Client: The site on Cas2 from Acidithiobacillaceae sets exposed leucines and a phenylalanine among several arginines. How does a minibinder cover that greasy patch while accommodating so much positive charge?

Target sequence: MSRLWMICYDINDSRRRRAIEQELQRYGDRVQKSVFECLLNPEQLRALRTNLLLFLDQEHDSIRYYPLCKRCQDKVCWQGIGNRPDTAEWHIM

Starting binder, 86 residues: PPGGRPPTEEEVDRIVREASREAVRLTAGIRDPDERERELARAMTAYVFSGADSEEEKDRAEEVLRRGKDRFSRVIEREAERAARQ

Predicted complex (target, then binder):
């Protein structure tokens, strides 16, 4: 079953940052300059984490993965440009 | 029944070599260095997870990637440099 993940990063090199962002783009949408919201099942999350590890400089970079429960997703507020978090659970088969 | 034991150093070494060789082969035609890097990483992880069906097998595969990270990253960098020289 898929869940929405908020993925936040601080990458100190433009080449590594570009690679990480392009991988995140495969699974979700950029919602802030260094924040993506990605819809992932557990297998996809594991694959993403391990794939991103190959680009990460463990001494200078950081990335955090925060799960959003369904109740929390419905309570997300925003100001300025932006949209409600995207979920795919209405199409679960 | 035995399961979930961590991979040996010999197993990690073998899998890293095999995954790297296969990933390089699959991406040899990609001329853009940035694209080659991404496709190498994706091919390496796909190889390491291939055939991993249970959670224990997936945890074991993840451990191989973690322990082999520096070696995989070095291969990716080398291949991106080769692509940039074309």
């Amino acid at each position: 079953m898929s869940r929405l993940w908020m993925i936040c990063y601080d990458i100190n090199d433009s080449r590594r940052r570009r690679a990480i962002e392009q991988e995140l783009q495969r699974y979700g949408d950029r919602v802030q300059k260094s924040v993506f919201e990605c819809l992932l099942n557990p297998e996809q999350l594991r694959a993403l984490r391990t794939n991103l590890l190959l680009f990460l400089d463990q001494e200078h970079d950081s990335i955090r993965y925060y799960p959003l429960c369904k109740r929390c997703q419905d309570k997300v507020c925003w100001q300025g440009i932006g949209n409600r978090p995207d979920t795919a659970e209405w199409h679960i088969m | 029944p035995p399961g979930g034991r961590p991979p040996t150093e010999e197993e990690v070494d073998r899998i890293v070599r095999e995954a790297s060789r296969e990933a390089v082969r699959l991406t040899a035609g990609i001329r853009d260095p940035d694209e080659r890097e991404r496709e190498l990483a994706r091919a390496m992880t796909a190889y390491v997870f291939s055939g991993a069906d249970s959670e224990e097998e997936k945890d074991r595969a993840e451990e191989v990637l973690r322990r082999g990270k520096d070696r995989f990253s070095r291969v990716i960098e080398r291949e991106a440099e080769r692509a940039a020289r074309q």

Consultant: It starts by laying helices 2 and 3 across the site, offering both nonpolar and acidic side chains. Every structure and effect on binding here comes from a prediction model, not a laboratory test. All swaps are in the binder, and each trial builds on the incumbent, the best design so far.

Client: What do glutamate 37 to arginine and lysine 58 to alanine do to the strength of the complex?

Consultant: They are predicted to weaken it. Position 37 trades a salt bridge with target Arg15 for a meeting of like charges. Ala58 keeps the backbone hydrogen bond to target Arg46 but loses the bridge to target Glu43. Either loss could matter.

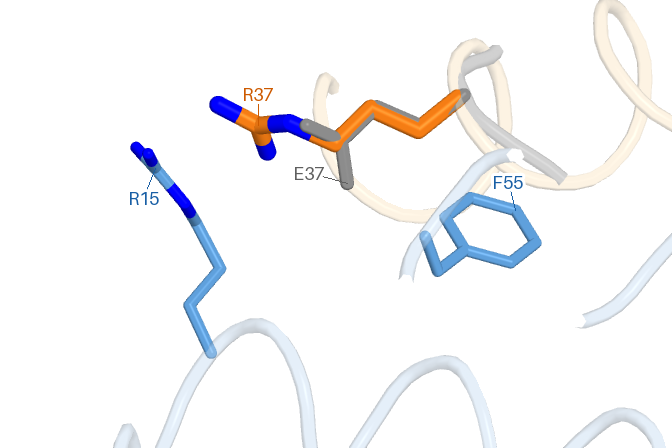
Glutamate 37 to arginine, with the old side chain gray, the new one orange, and target Arg15 and Phe55 blue. Each close-up shows one of several predicted models, with close polar atoms joined by dashes; the discussion ignores those that don't recur across predictions.

Client: Explain briefly how aspartate 34 to serine and glutamate 55 to isoleucine change binding.

Consultant: They erode predicted binding. Salt bridges to target Arg18 and Arg46 disappear, and both replacements only graze the target, so lost charge pairing is the likely cost.

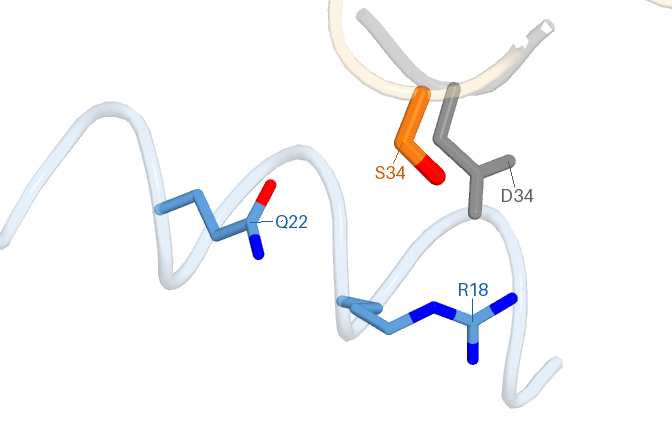
Aspartate 34 to serine, with target Arg18 and Gln22.

Client: With arginine 42 to glutamate and threonine 45 to alanine, should we expect improvement?

Consultant: No, expect a steep decline, with no reliable placement of the binder. An acid might seem to suit nearby target Arg26, but alanine also shortens a side chain that rests on target Thr50 and Asn51. The two effects cannot be separated.

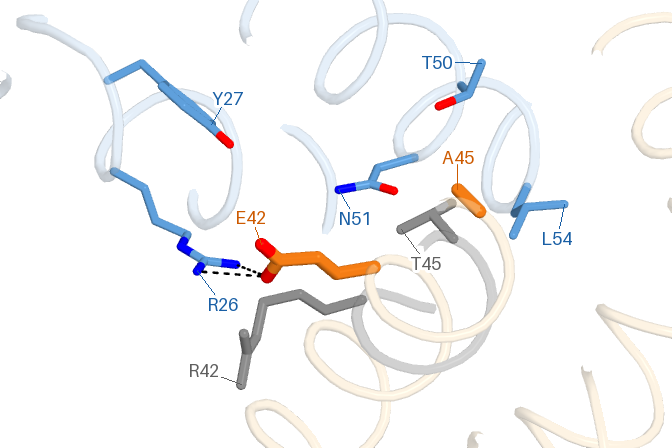
Threonine 45 to alanine and arginine 42 to glutamate, with target Arg26, Thr50 and Asn51.

Client: What do alanine 41 to leucine and glutamate 62 to lysine do to the complex?

Consultant: They weaken it greatly in the model, leaving its arrangement uncertain. Leucine may crowd target Phe55, where Ala41 sits, and lysine puts positive charge where Glu62 pairs with target Arg46 and Arg49.

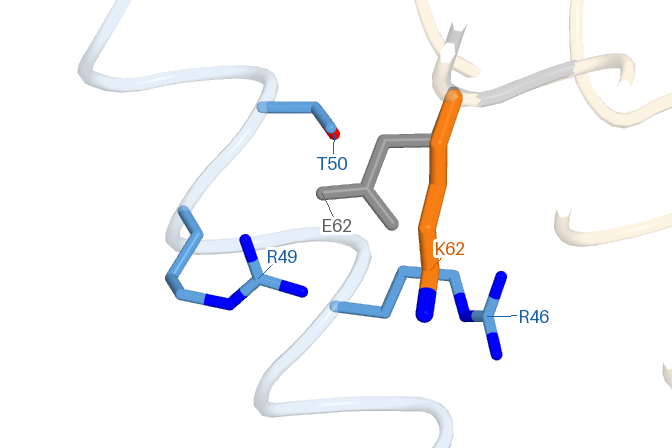
Glutamate 62 to lysine, laid onto the earlier pose, with target Arg46, Arg49 and Thr50.

Client: How do aspartate 34 to phenylalanine and alanine 41 to tyrosine change binding?

Consultant: Predicted binding erodes badly, and no trustworthy pose emerges. The acid that pairs with target Arg18 is gone, and a ring at 41 may not fit against target Phe55.

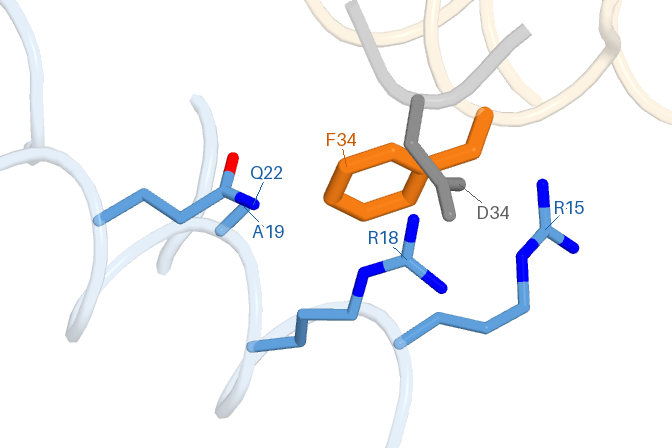
Aspartate 34 to phenylalanine, with target Arg15, Arg18, Ala19 and Gln22.

Client: Should arginine 38 to tryptophan and phenylalanine 49 to glutamine improve the binder?

Consultant: No, expect a decline. Trp38 exchanges a hydrogen bond to target Gln22 for contact with target Ala19, Glu23 and Phe55. Gln49 keeps target Thr50 but leaves target Arg46, and binder Glu62 loses its bridge to target Arg49. The new packing apparently fails to repay those losses.

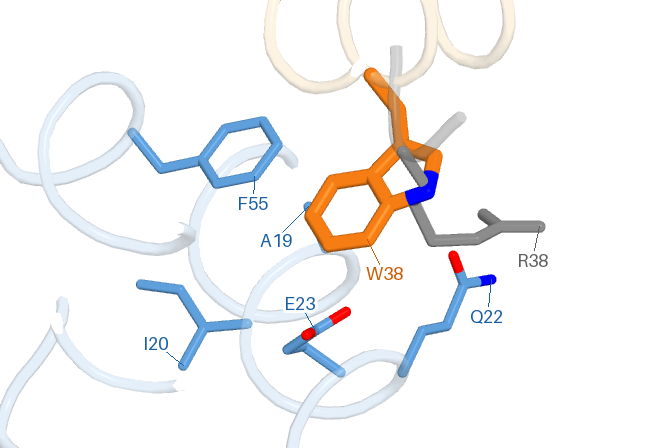
Arginine 38 to tryptophan, with target Ala19, Gln22, Glu23 and Phe55.

Client: What do glutamate 62 to leucine and lysine 69 to phenylalanine do to binding strength?

Consultant: It falls sharply in the prediction, with no dependable pose. Leucine cannot form Glu62's two salt bridges, and a phenyl ring cannot replace Lys69's hydrogen bond to the backbone of target Leu56. Both may be polar anchors.

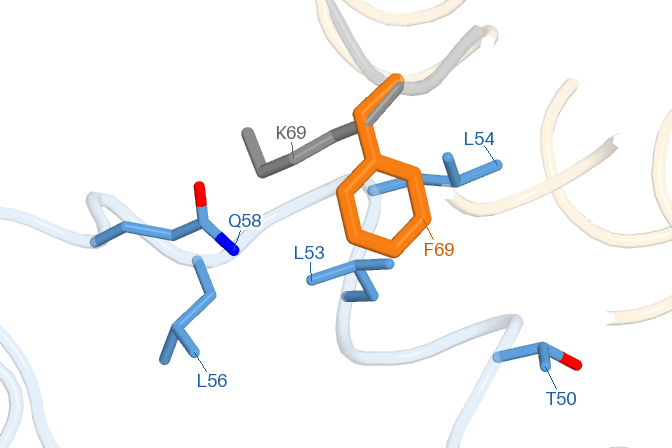
Lysine 69 to phenylalanine, laid onto the earlier pose, with target Leu53, Leu56 and Gln58.

Client: Explain how phenylalanine 49 to leucine, lysine 58 to arginine and glutamate 62 to aspartate change binding.

Consultant: They severely erode modelled binding, and the binder's position becomes unclear. All three original residues touch target Arg46. Charges are preserved, so altered shape around that arginine is a possible cause.

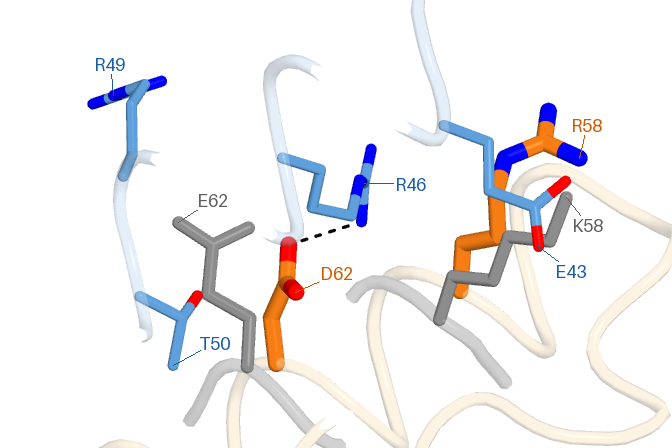
Glutamate 62 to aspartate and lysine 58 to arginine, with target Glu43, Arg46 and Arg49.

Client: If we introduce arginine 42 to glutamine, glutamate 62 to valine and serine 73 to tyrosine, should the binder improve?

Consultant: No, expect a decline, in a different pose. Val62 now meets target Arg15, Tyr73 hydrogen bonds to target Arg46, and Gln42 brushes target Gln58. Losing Glu62's bridges and Ser73's bond to the target Leu54 backbone may let the binder shift.

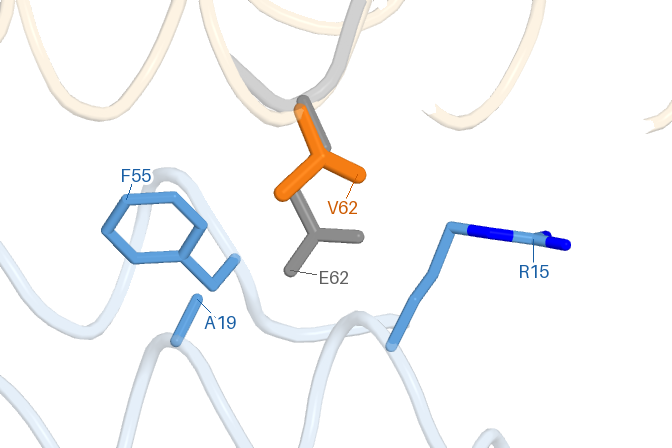
Glutamate 62 to valine, the old binder laid onto the new pose, with target Arg15, Ala19 and Phe55.

Client: What do arginine 42 to lysine and arginine 66 to leucine do to the complex?

Consultant: They weaken it, by prediction. Lys42 makes no lasting contact, where arginine lies near target Arg26, and binder Thr45 loses target Asn51. Yet Leu66 settles against target Leu53, which arginine only skims, so the contacts do not readily explain the decline.

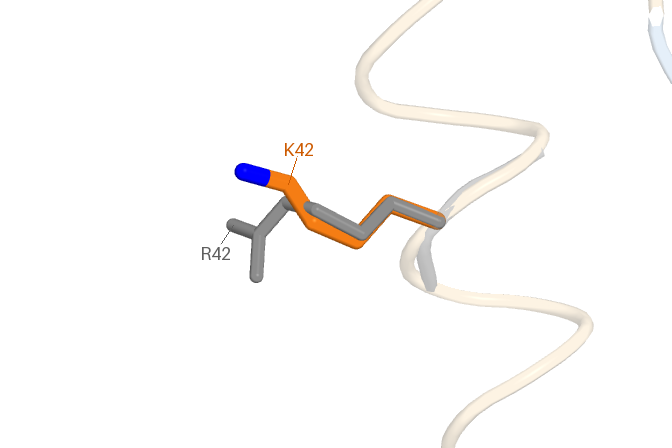
Arginine 42 to lysine, the old binder laid onto the new pose, with no target residue near enough to draw.

Client: How do lysine 58 to threonine, arginine 66 to glutamate and lysine 69 to glutamine change binding?

Consultant: Computed binding drops steeply, without a credible pose. Arg66 hardly engages the target, so suspicion falls more on losing Lys58's bridge to target Glu43 or Lys69's reach to the target backbone.

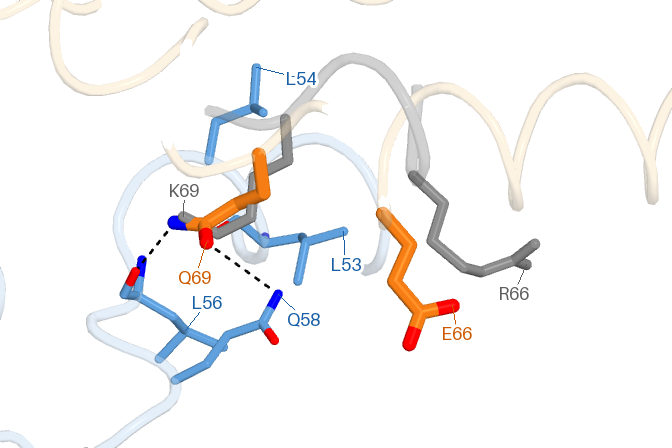
Lysine 69 to glutamine and arginine 66 to glutamate, with target Leu53, Leu56 and Gln58.

Client: Should we expect improvement from glutamate 37 to arginine, arginine 38 to isoleucine and leucine 65 to alanine?

Consultant: Yes, improvement is expected, and this becomes the incumbent. Arg37 gives up the bridge to target Arg15 but lies against target Phe55. Ile38 loses a hydrogen bond while covering target Ala19 and Gln22, and Ala65 largely releases target Thr50. Binder Ala41 gains target Leu54, and binder Lys69 adds a bond to the target Leu53 backbone. Smaller side chains at 38 and 65 may let the helices seat better. Arg37 also appears in the first, weaker variant, so it cannot simply take the credit.

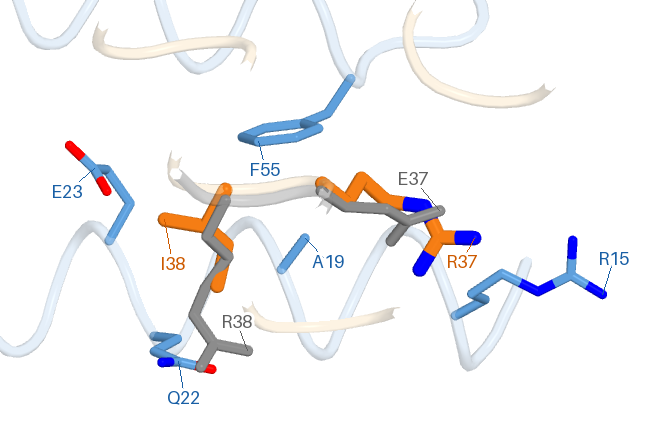
Arginine 38 to isoleucine and glutamate 37 to arginine, with target Arg15, Ala19, Gln22 and Phe55.

Client: What do phenylalanine 49 to leucine and glutamate 62 to aspartate do to this complex?

Consultant: They are predicted to strengthen it, and both carry forward. Leu49 stays on target Arg46 and exchanges target Thr50 for Ala47. Asp62 bridges only to target Arg46, dropping Arg49. The shorter pair may fit more comfortably. That casts suspicion on binder Arg58 in the earlier trial containing both swaps, though the incumbent differs too.

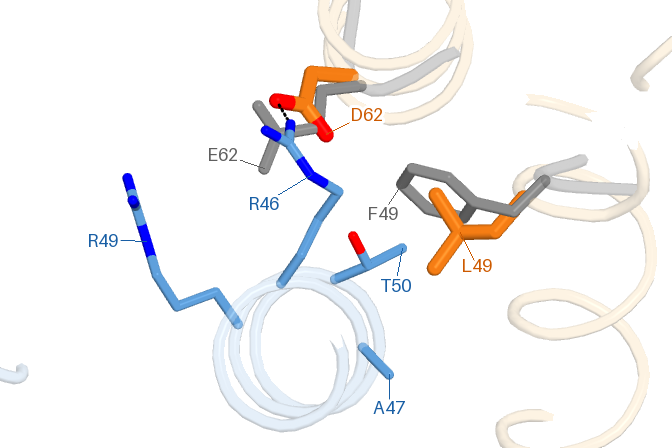
Phenylalanine 49 to leucine and glutamate 62 to aspartate, with target Arg46, Ala47, Arg49 and Thr50.

Client: Explain how methionine 44 to isoleucine and lysine 58 to glycine change binding.

Consultant: They boost predicted binding and join the incumbent. Ile44 covers target Leu54 as methionine does. Gly58 sheds packing against target Arg46 but retains the backbone hydrogen bond, which needs no side chain. Binder Asp62 now also pairs with target Arg49, and binder Glu77 with target Arg15, so the benefit may be indirect.

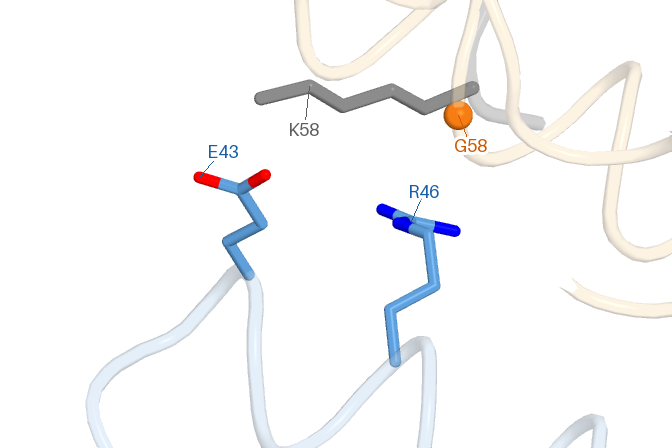
Lysine 58 to glycine, with target Glu43 and Arg46.

Client: Should arginine 42 to tyrosine, threonine 45 to histidine and lysine 69 to tyrosine improve the binder?

Consultant: No, expect a large decline and no settled pose. In the incumbent, Arg42 pairs with target Glu23, while Thr45 and Lys69 hydrogen bond to the target backbone. Bulky rings probably cannot reproduce that geometry.

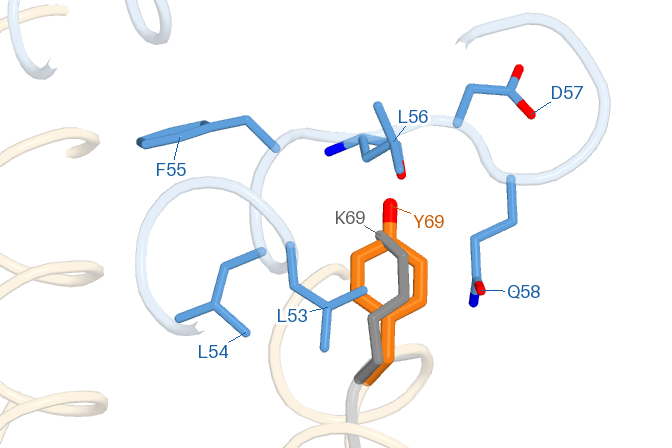
Lysine 69 to tyrosine, laid onto the earlier pose, with target Leu53, Leu56 and Gln58.

Client: What do isoleucine 38 to histidine and leucine 49 to serine do to the complex?

Consultant: They weaken it in the model. His38 adds hydrogen bonds to target Gln22 and Glu23, but Ser49 scarcely reaches target Arg46 and Ala47, and binder Glu55 and Asp59 lose their bridges to that arginine. A nonpolar residue at 49 may help hold it in place.

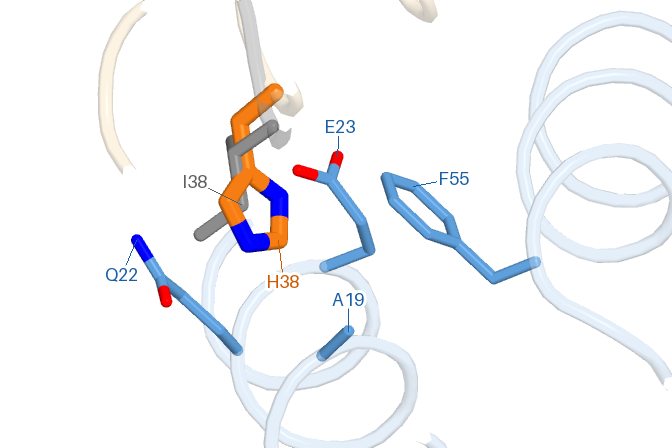
Isoleucine 38 to histidine, with target Ala19, Gln22, Glu23 and Phe55.

Client: How do alanine 41 to valine, aspartate 62 to tyrosine and arginine 66 to threonine change binding?

Consultant: They erode predicted binding heavily, leaving no reliable pose. Position 66 is peripheral, so likelier causes are extra bulk against target Phe55 and removal of the acid serving target Arg46 and Arg49.

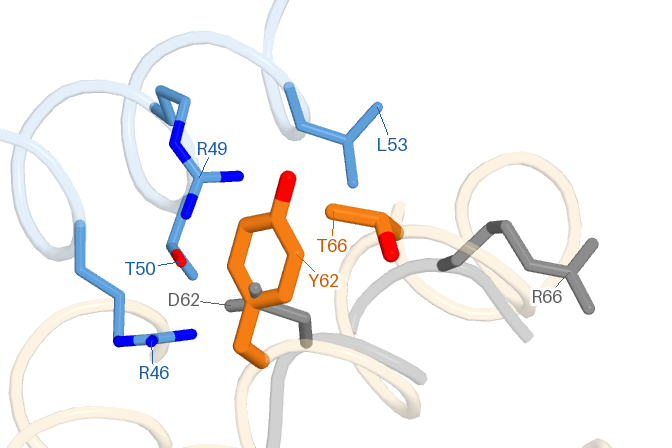
Aspartate 62 to tyrosine and arginine 66 to threonine, laid onto the earlier pose, with target Arg46, Arg49 and Leu53.

Client: With aspartate 59 to glutamate and phenylalanine 72 to glutamine, should we expect improvement?

Consultant: No, expect no meaningful change, so the incumbent stays. Glu59 loses the bridge to target Arg46, and Gln72 mostly withdraws from target Leu54. Both target residues have other partners, which may cushion the losses.

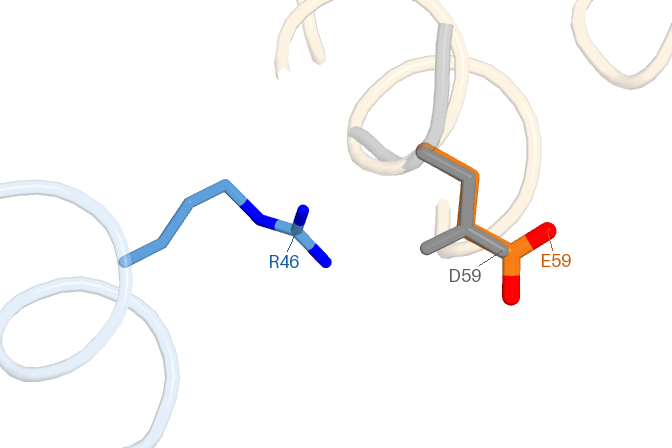
Aspartate 59 to glutamate, with target Arg46.

Client: Which design is best overall?

Consultant: The one carrying Arg37, Ile38, Ile44, Leu49, Gly58, Asp62 and Ala65. It is predicted to bind far better than the start, with a confidently modelled interface.

Final sequence: PPGGRPPTEEEVDRIVREASREAVRLTAGIRDPDERRIELARAITAYVLSGADSEEEGDRADEVARRGKDRFSRVIEREAERAARQ

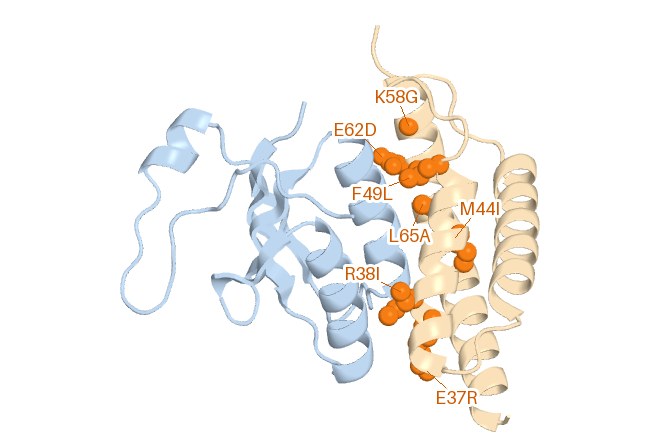
The final complex, target pale blue and binder pale orange, with side chains that differ from the start as orange spheres.

Client: So what does this target want from a binder?

Consultant: The predictions favor acids around target Arg46 and Arg49, especially binder Asp62, supported by Glu55 and a nonpolar Leu49. They favor nonpolar cover for target Leu54 from binder Ile44 and Ile76, a small Ala41 against target Phe55, and a compact Ile38 against target Gln22. Binder Thr45, Lys69 and Ser73 supply hydrogen bonds to the target backbone. Binder positions 58 and 65 can be small, and 59 and 72 appear tolerant.

The predictions argue against removing the acid at binder position 62, enlarging 41, making 49 polar, or replacing Thr45 or Lys69. Since every swap comes with others, each of these preferences remains an inference.